# Nanobody mutations against a Mucilaginibacter lipocalin-like protein

Target, a lipocalin-like protein from Mucilaginibacter: MKTNLIKCVAVSTVVIFSACGSESPDGIYVAKWKNEFSVADDTIIIKDNIVTKRTGYQKIRNGKLKPKEWSVQRWRFNDPDSPVIEPGEKEISIGTTTYKLIEP

Starting nanobody, numbered sequentially rather than by an antibody scheme: QVQLQESGGGLVQAGGSLRLSCAASGSSIENLPAGWYRQAPGKQREFVAISLGGLIEYAGSVKGRFTISRDNAKNTVYLQMNSLEPEDTAVYYCNVIVGIKLYWGQGTQVTVSA

Computed backbone of the complex, before any changes:
């Protein structure tokens, strides 16, 4: 089944953000985060609907930081099978993490 | 803290090639996000290319003509620019992200004449 649905907007009467993927929030976004198991620096590059996320992290084991590791993920902005990105003013959010814009 | 110095710019005829270099000092940039931007007179600075370790992204206007690469032994990032057009005329800046802070070089001028 194919669909010509106008994205996102048509099915919801509760509209908080109109982030209907008509234009990706291009830029470089960064965040630091930490939990019981890791500390990390994330860099997210969004350009022309392509999202590239690089995470540099150190695992925490027995109260000690392990050597740095890094990973890179890439997906298309607003792909149904990809992480949801919520645009905001000079920021984006993925889940509970907010990433601040550092370069448009 | 890192310092970046671009070099390799200059005047070149349309269709020609240049290789820009971005030498980093103060700390290693191995596996750090590093990229190239450019700014033509009277225009906003615009994205050209970025390397995030194993993944690379280009602006559509340069894809297929420009190649970003690295030499970790020299702590240097490169931009190979082929098939240059007058529209590529700009000051080219490299940058690196260390943690969550963005560092810029001072820029190198590229001028492409018809």

All structures and binding effects here are computed predictions, not experimental measurements.

## Mutant 1

What does L52F do in the nanobody's CDR2?

Result: L52F is predicted to be deleterious. Phenylalanine keeps leucine's contacts with target I45, T52 and R54 and adds T43, but binder L55 loses target V72. The ring may disturb neighboring packing.

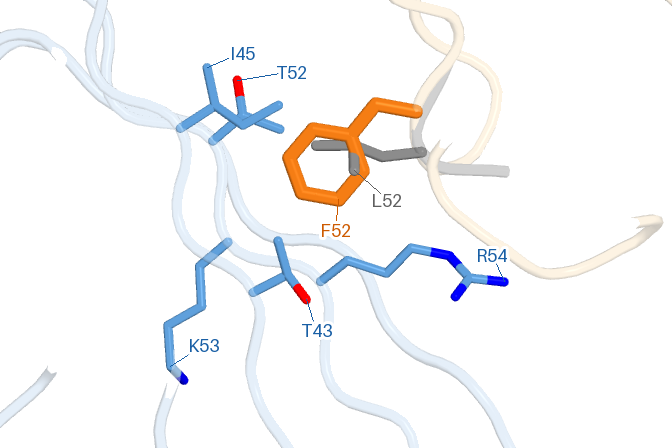
L52F (old side chain gray, new orange) beside target T43, I45, T52 and R54 (blue). Dashes in these pictures mark polar contacts in a single prediction; the discussion ignores those that don't recur across predictions.

## Mutant 2

How does N31D fare in CDR1?

Result: N31D is predicted to be neutral, so the starting design remains the current lead. Both residues lie against target W70 and make a backbone hydrogen bond to target R54; the added charge finds no new partner.

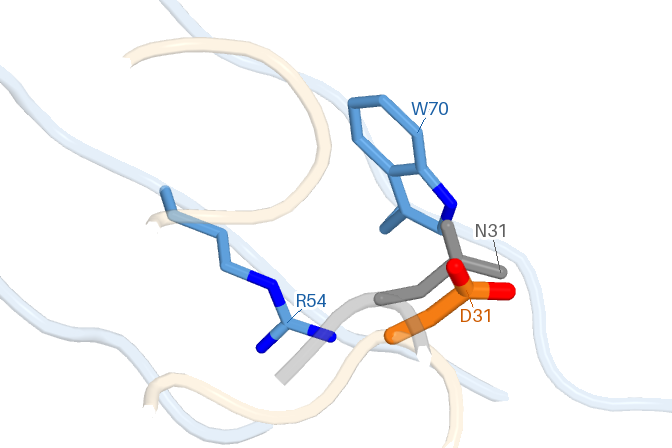
N31D with target R54 and W70.

## Mutant 3

What is the effect of L52S?

Result: L52S is a poorer predicted binder and cannot be placed reliably on the target. Small, polar serine probably cannot replace leucine's packing against target I45, T52 and R54.

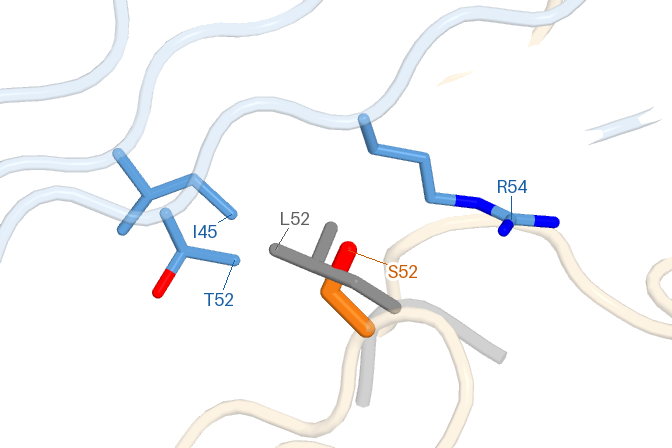
L52S with target I45, T52 and R54.

## Mutant 4

What follows from L102N in CDR3?

Result: L102N is expected to reduce affinity, and its binding mode is uncertain. Leucine rests on target I102, a hydrophobic partner that presumably suits an amide poorly.

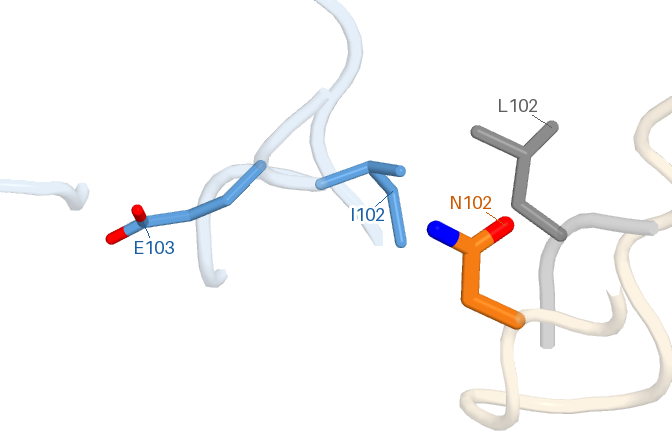
L102N near target I102 and E103.

## Mutant 5

How does P33Y/G53Y/L55M/I100F, spanning all three CDRs, compare?

Result: It is expected to be a much weaker binder, with no dependable pose. The mutations alter several contacts at once, including binder P33 on target T43 and R54, and binder I100 on target V30, A31 and K32. None can be blamed individually.

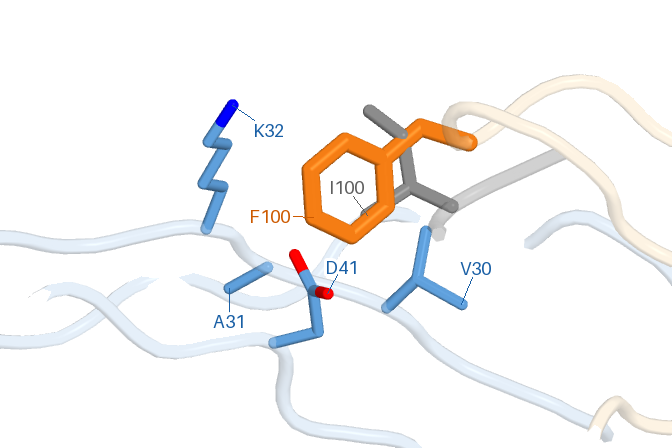
I100F near target V30, A31, K32 and D41.

## Mutant 6

What does I100N do in CDR3?

Result: I100N underperforms in silico and yields no clear pose. Isoleucine covers target V30, A31 and K32, and asparagine may lack the shape to fit this stretch of strand.

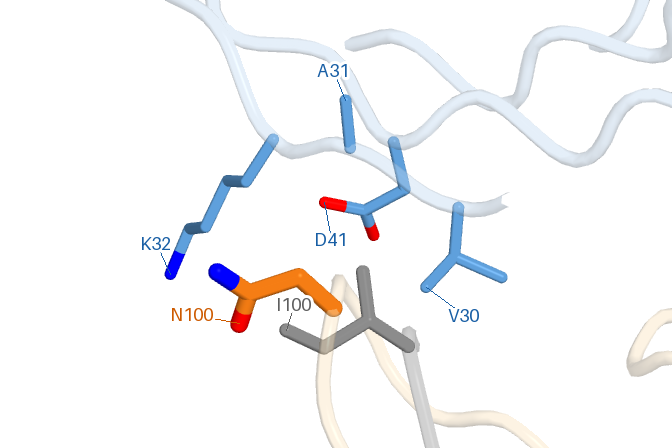
I100N near target V30, A31, K32 and D41.

## Mutant 7

How does L55V fare in CDR2?

Result: L55V is expected to enhance affinity and becomes the current lead. Valine touches the same target residues as leucine, T52, V72 and R74, so the contacts alone do not explain the gain.

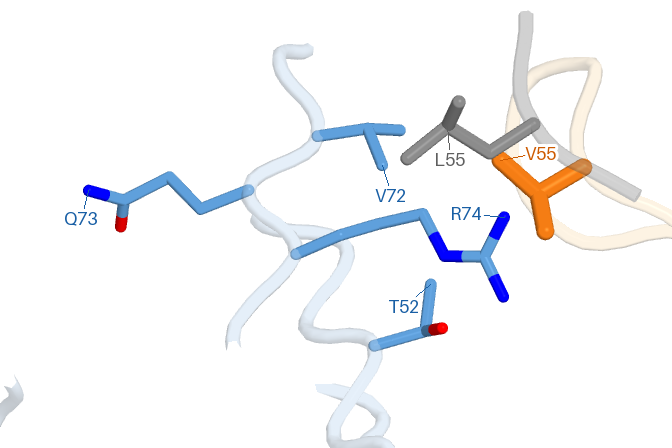
L55V with target T52, V72 and R74.

## Mutant 8

What happens with N31D/P33Y/I56T/I100T?

Result: This mutant is a better predicted binder, and all four mutations are carried forward. Binder Y33 reaches hydrophobic target I28 and I45, whereas proline touched T43 and R54. Binder D31 forms a salt bridge with target R54, binder T100 retains target V30, A31 and K32, and position 56 still has no consistent contact. The benefit cannot be assigned to one mutation.

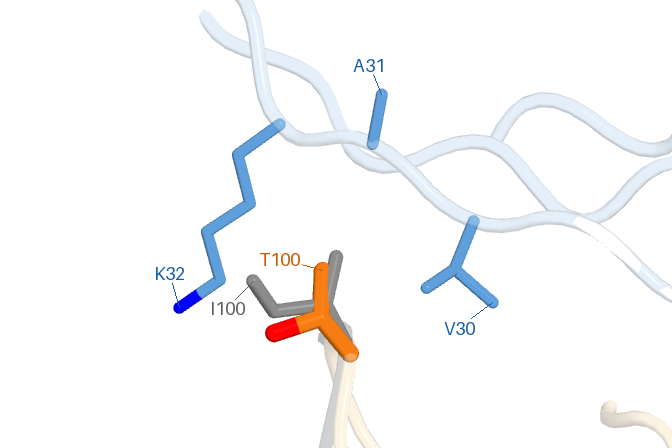
I100T with target V30, A31 and K32.

## Mutant 9

What is the effect of Y33R in CDR1?

Result: Y33R is predicted to be strongly deleterious, leaving the pose unresolved. Tyrosine lies on target I28 and I45, a nonpolar patch that probably accommodates a positive charge badly.

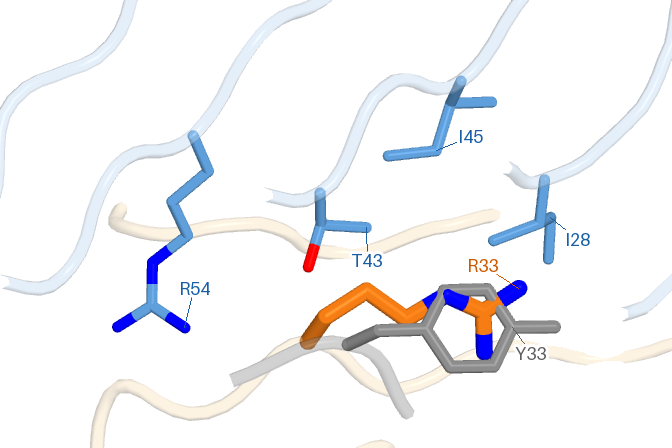
Y33R near target I28, T43, I45 and R54.

## Mutant 10

How does L32Y compare in CDR1?

Result: L32Y is a far poorer predicted binder. Leucine only grazes target R54, while tyrosine meets target W70. Binder W104 gains target E103 and binder L52 loses target T43, but these modest changes do not explain so large a drop.

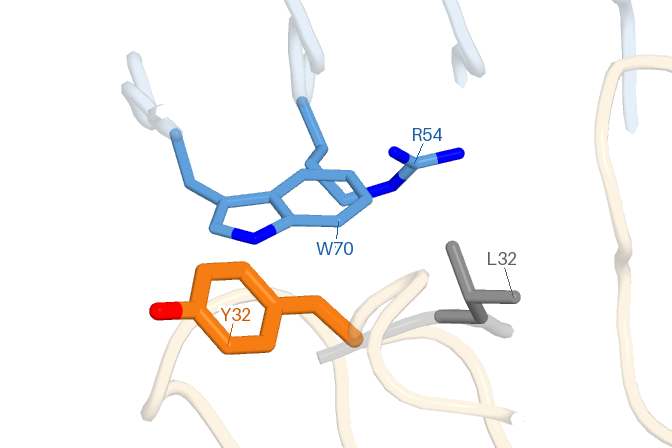
L32Y with target R54 and W70.

## Mutant 11

What follows from Y33L/I97T/T100L/L102W?

Result: The combination is expected to reduce affinity sharply, and no reliable pose emerges. It replaces the ring on target I28 and I45, along with three CDR3 residues covering target V30, A31, K32 and I102. Their separate effects are unknown.

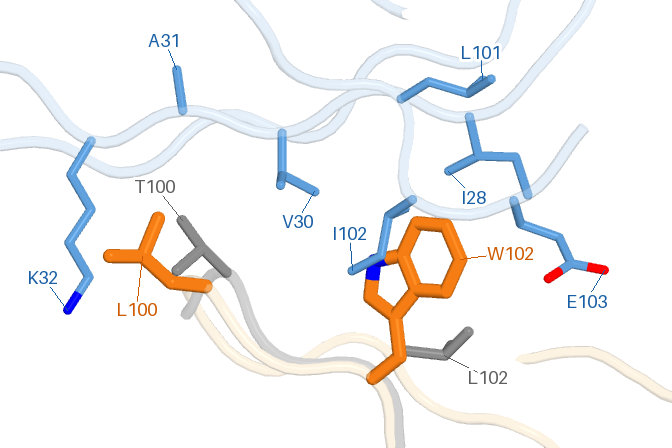
L102W and T100L, overlaid on the earlier design's pose, near target V30, A31, K32 and I102.

## Mutant 12

What does E57W do in CDR2?

Result: E57W outperforms the current lead in silico and replaces it. Glutamate's salt bridge with target R74 gives way to tryptophan packing on target I45, K47 and T52. Binder I50, F47 and V55 lose their respective contacts with those residues, suggesting that one broad ring covers this surface more effectively.

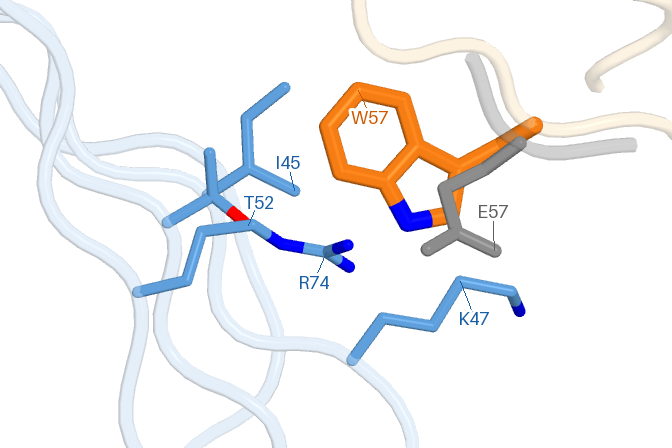
E57W with target I45, K47, T52 and R74.

## Mutant 13

How does D31E/Y33F/L52Y/W57N fare?

Result: It is expected to be a far weaker binder, without a trustworthy pose. Binder Y33, L52 and W57 all touch target I45, so changing them together may disrupt that cluster, though no single cause is isolated.

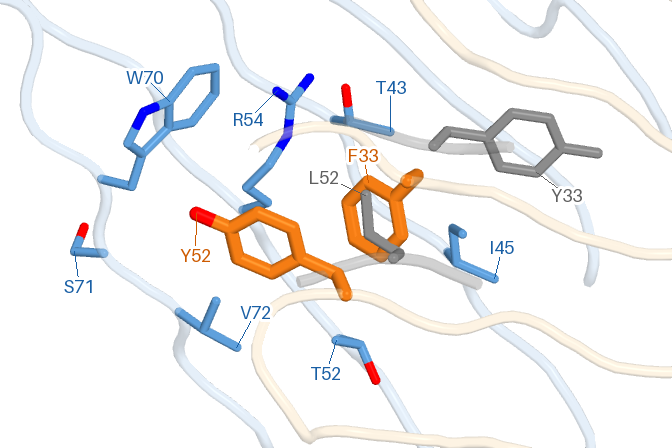
L52Y and Y33F near target T43, I45, T52 and R54.

## Mutant 14

What is the effect of W57D?

Result: W57D is predicted to be deleterious. Aspartate forms a salt bridge with target K47 but gives up I45 and T52. Although binder F47, I50 and V55 recover their earlier contacts, broad packing again appears more valuable here than a charge pair.

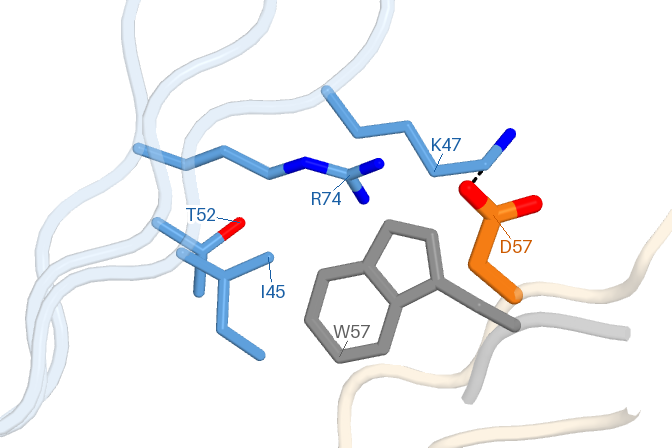
W57D with target I45, K47, T52 and R74.

## Mutant 15

How does L32Q/Y33W/L52N/G99H compare?

Result: This mutant underperforms badly in silico, and its placement is uncertain. Binder L32 and G99 make only marginal contact, whereas Y33 and L52 together cover target I28, T43, I45 and R54. Altering that pair could contribute, but the mutations cannot be separated.

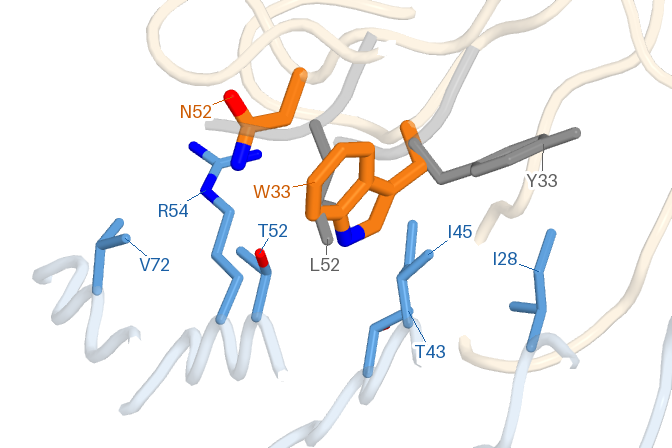
Y33W and L52N near target I28, T43, I45 and R54.

## Mutant 16

What does G53R do in CDR2?

Result: G53R is a much poorer predicted binder, with no settled pose. Glycine just brushes target W70 and V72. There may be little room for a side chain, or the loop may need glycine's backbone flexibility.

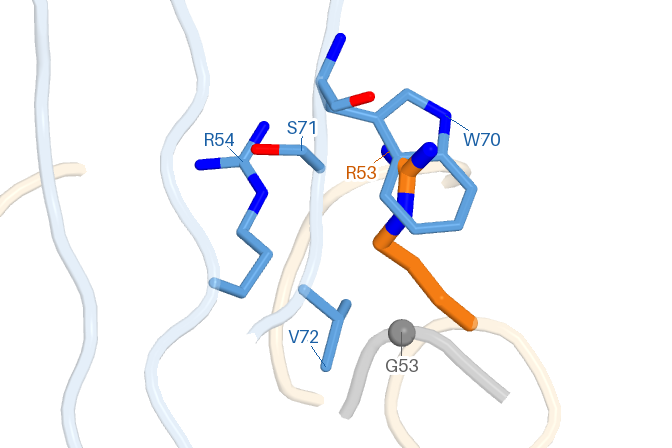
G53R, overlaid on the earlier design's pose, near target R54, W70 and V72.

## Mutant 17

What happens with D31F/G53E/K101R/L102P?

Result: The set is predicted to be strongly deleterious. Binder F31 keeps target W70 and gains a backbone hydrogen bond to target R54, while binder E53 meets target R54, V72 and R74. However, the nanobody shifts: its R101 and P102 have no consistent partners, its Y33 leaves target I45, and its R45 loses a salt bridge to target E103. The responsible mutation is unclear.

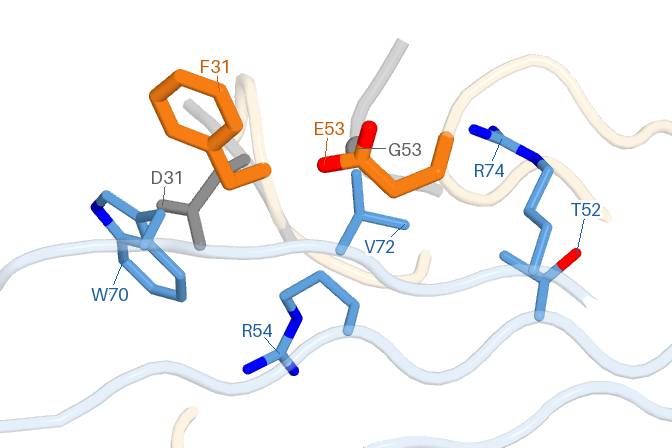
G53E and D31F with target R54, W70, V72 and R74.

## Mutant 18

How does D31Y fare in CDR1?

Result: D31Y is expected to be a stronger binder and becomes the current lead. Like aspartate, tyrosine touches target W70, but its ring may pair better with the indole. Elsewhere, binder Y37, L102 and W104 gain target P104, while binder R45 loses its salt bridge to target E103.

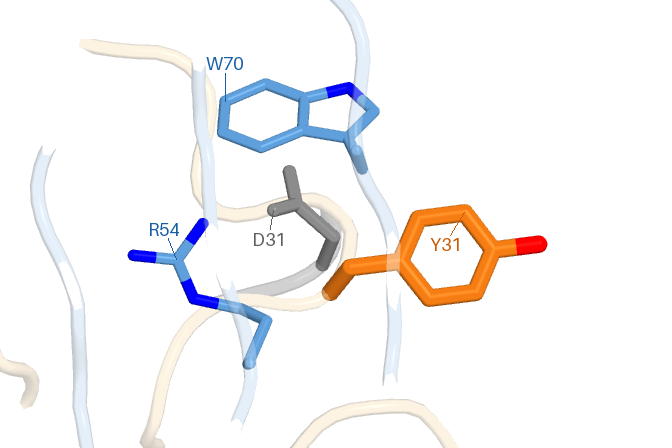
D31Y with target R54 and W70.

## What the predictions favor

The best design is mutant 18, which carries N31Y/P33Y/L55V/I56T/E57W/I100T. It is a far better predicted binder than the start, with a confidently modelled interface.

Final sequence: QVQLQESGGGLVQAGGSLRLSCAASGSSIEYLYAGWYRQAPGKQREFVAISLGGVTWYAGSVKGRFTISRDNAKNTVYLQMNSLEPEDTAVYYCNVIVGTKLYWGQGTQVTVSA

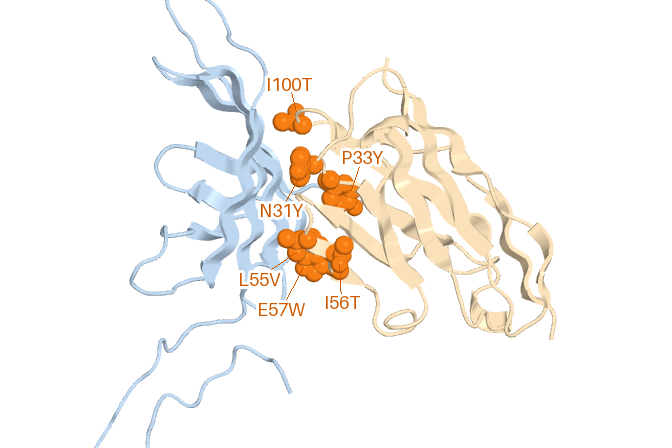
The final complex, with the target pale blue, the nanobody pale orange and the mutated side chains as orange spheres.

The predictions favor aromatic and aliphatic packing across the target's strands. Binder Y31 meets target W70, binder Y33 covers target I28 and I45, and binder W57 spans target I45, K47 and T52. Binder position 52 suits leucine, against target T43, I45 and R54, while position 55 prefers valine to leucine beside target R74.

In CDR3, the favored residues are hydrophobic I97 and L102 on target I102, and a beta-branched threonine or isoleucine at 100 on target V30, A31 and K32. Framework Y37 and W104 complete the interface at target P104.

On the binder, the predictions argue against arginine at 33 or 53, tyrosine at 32, phenylalanine or serine at 52, asparagine at 100 or 102, and trading the ring at 57 for an acidic side chain.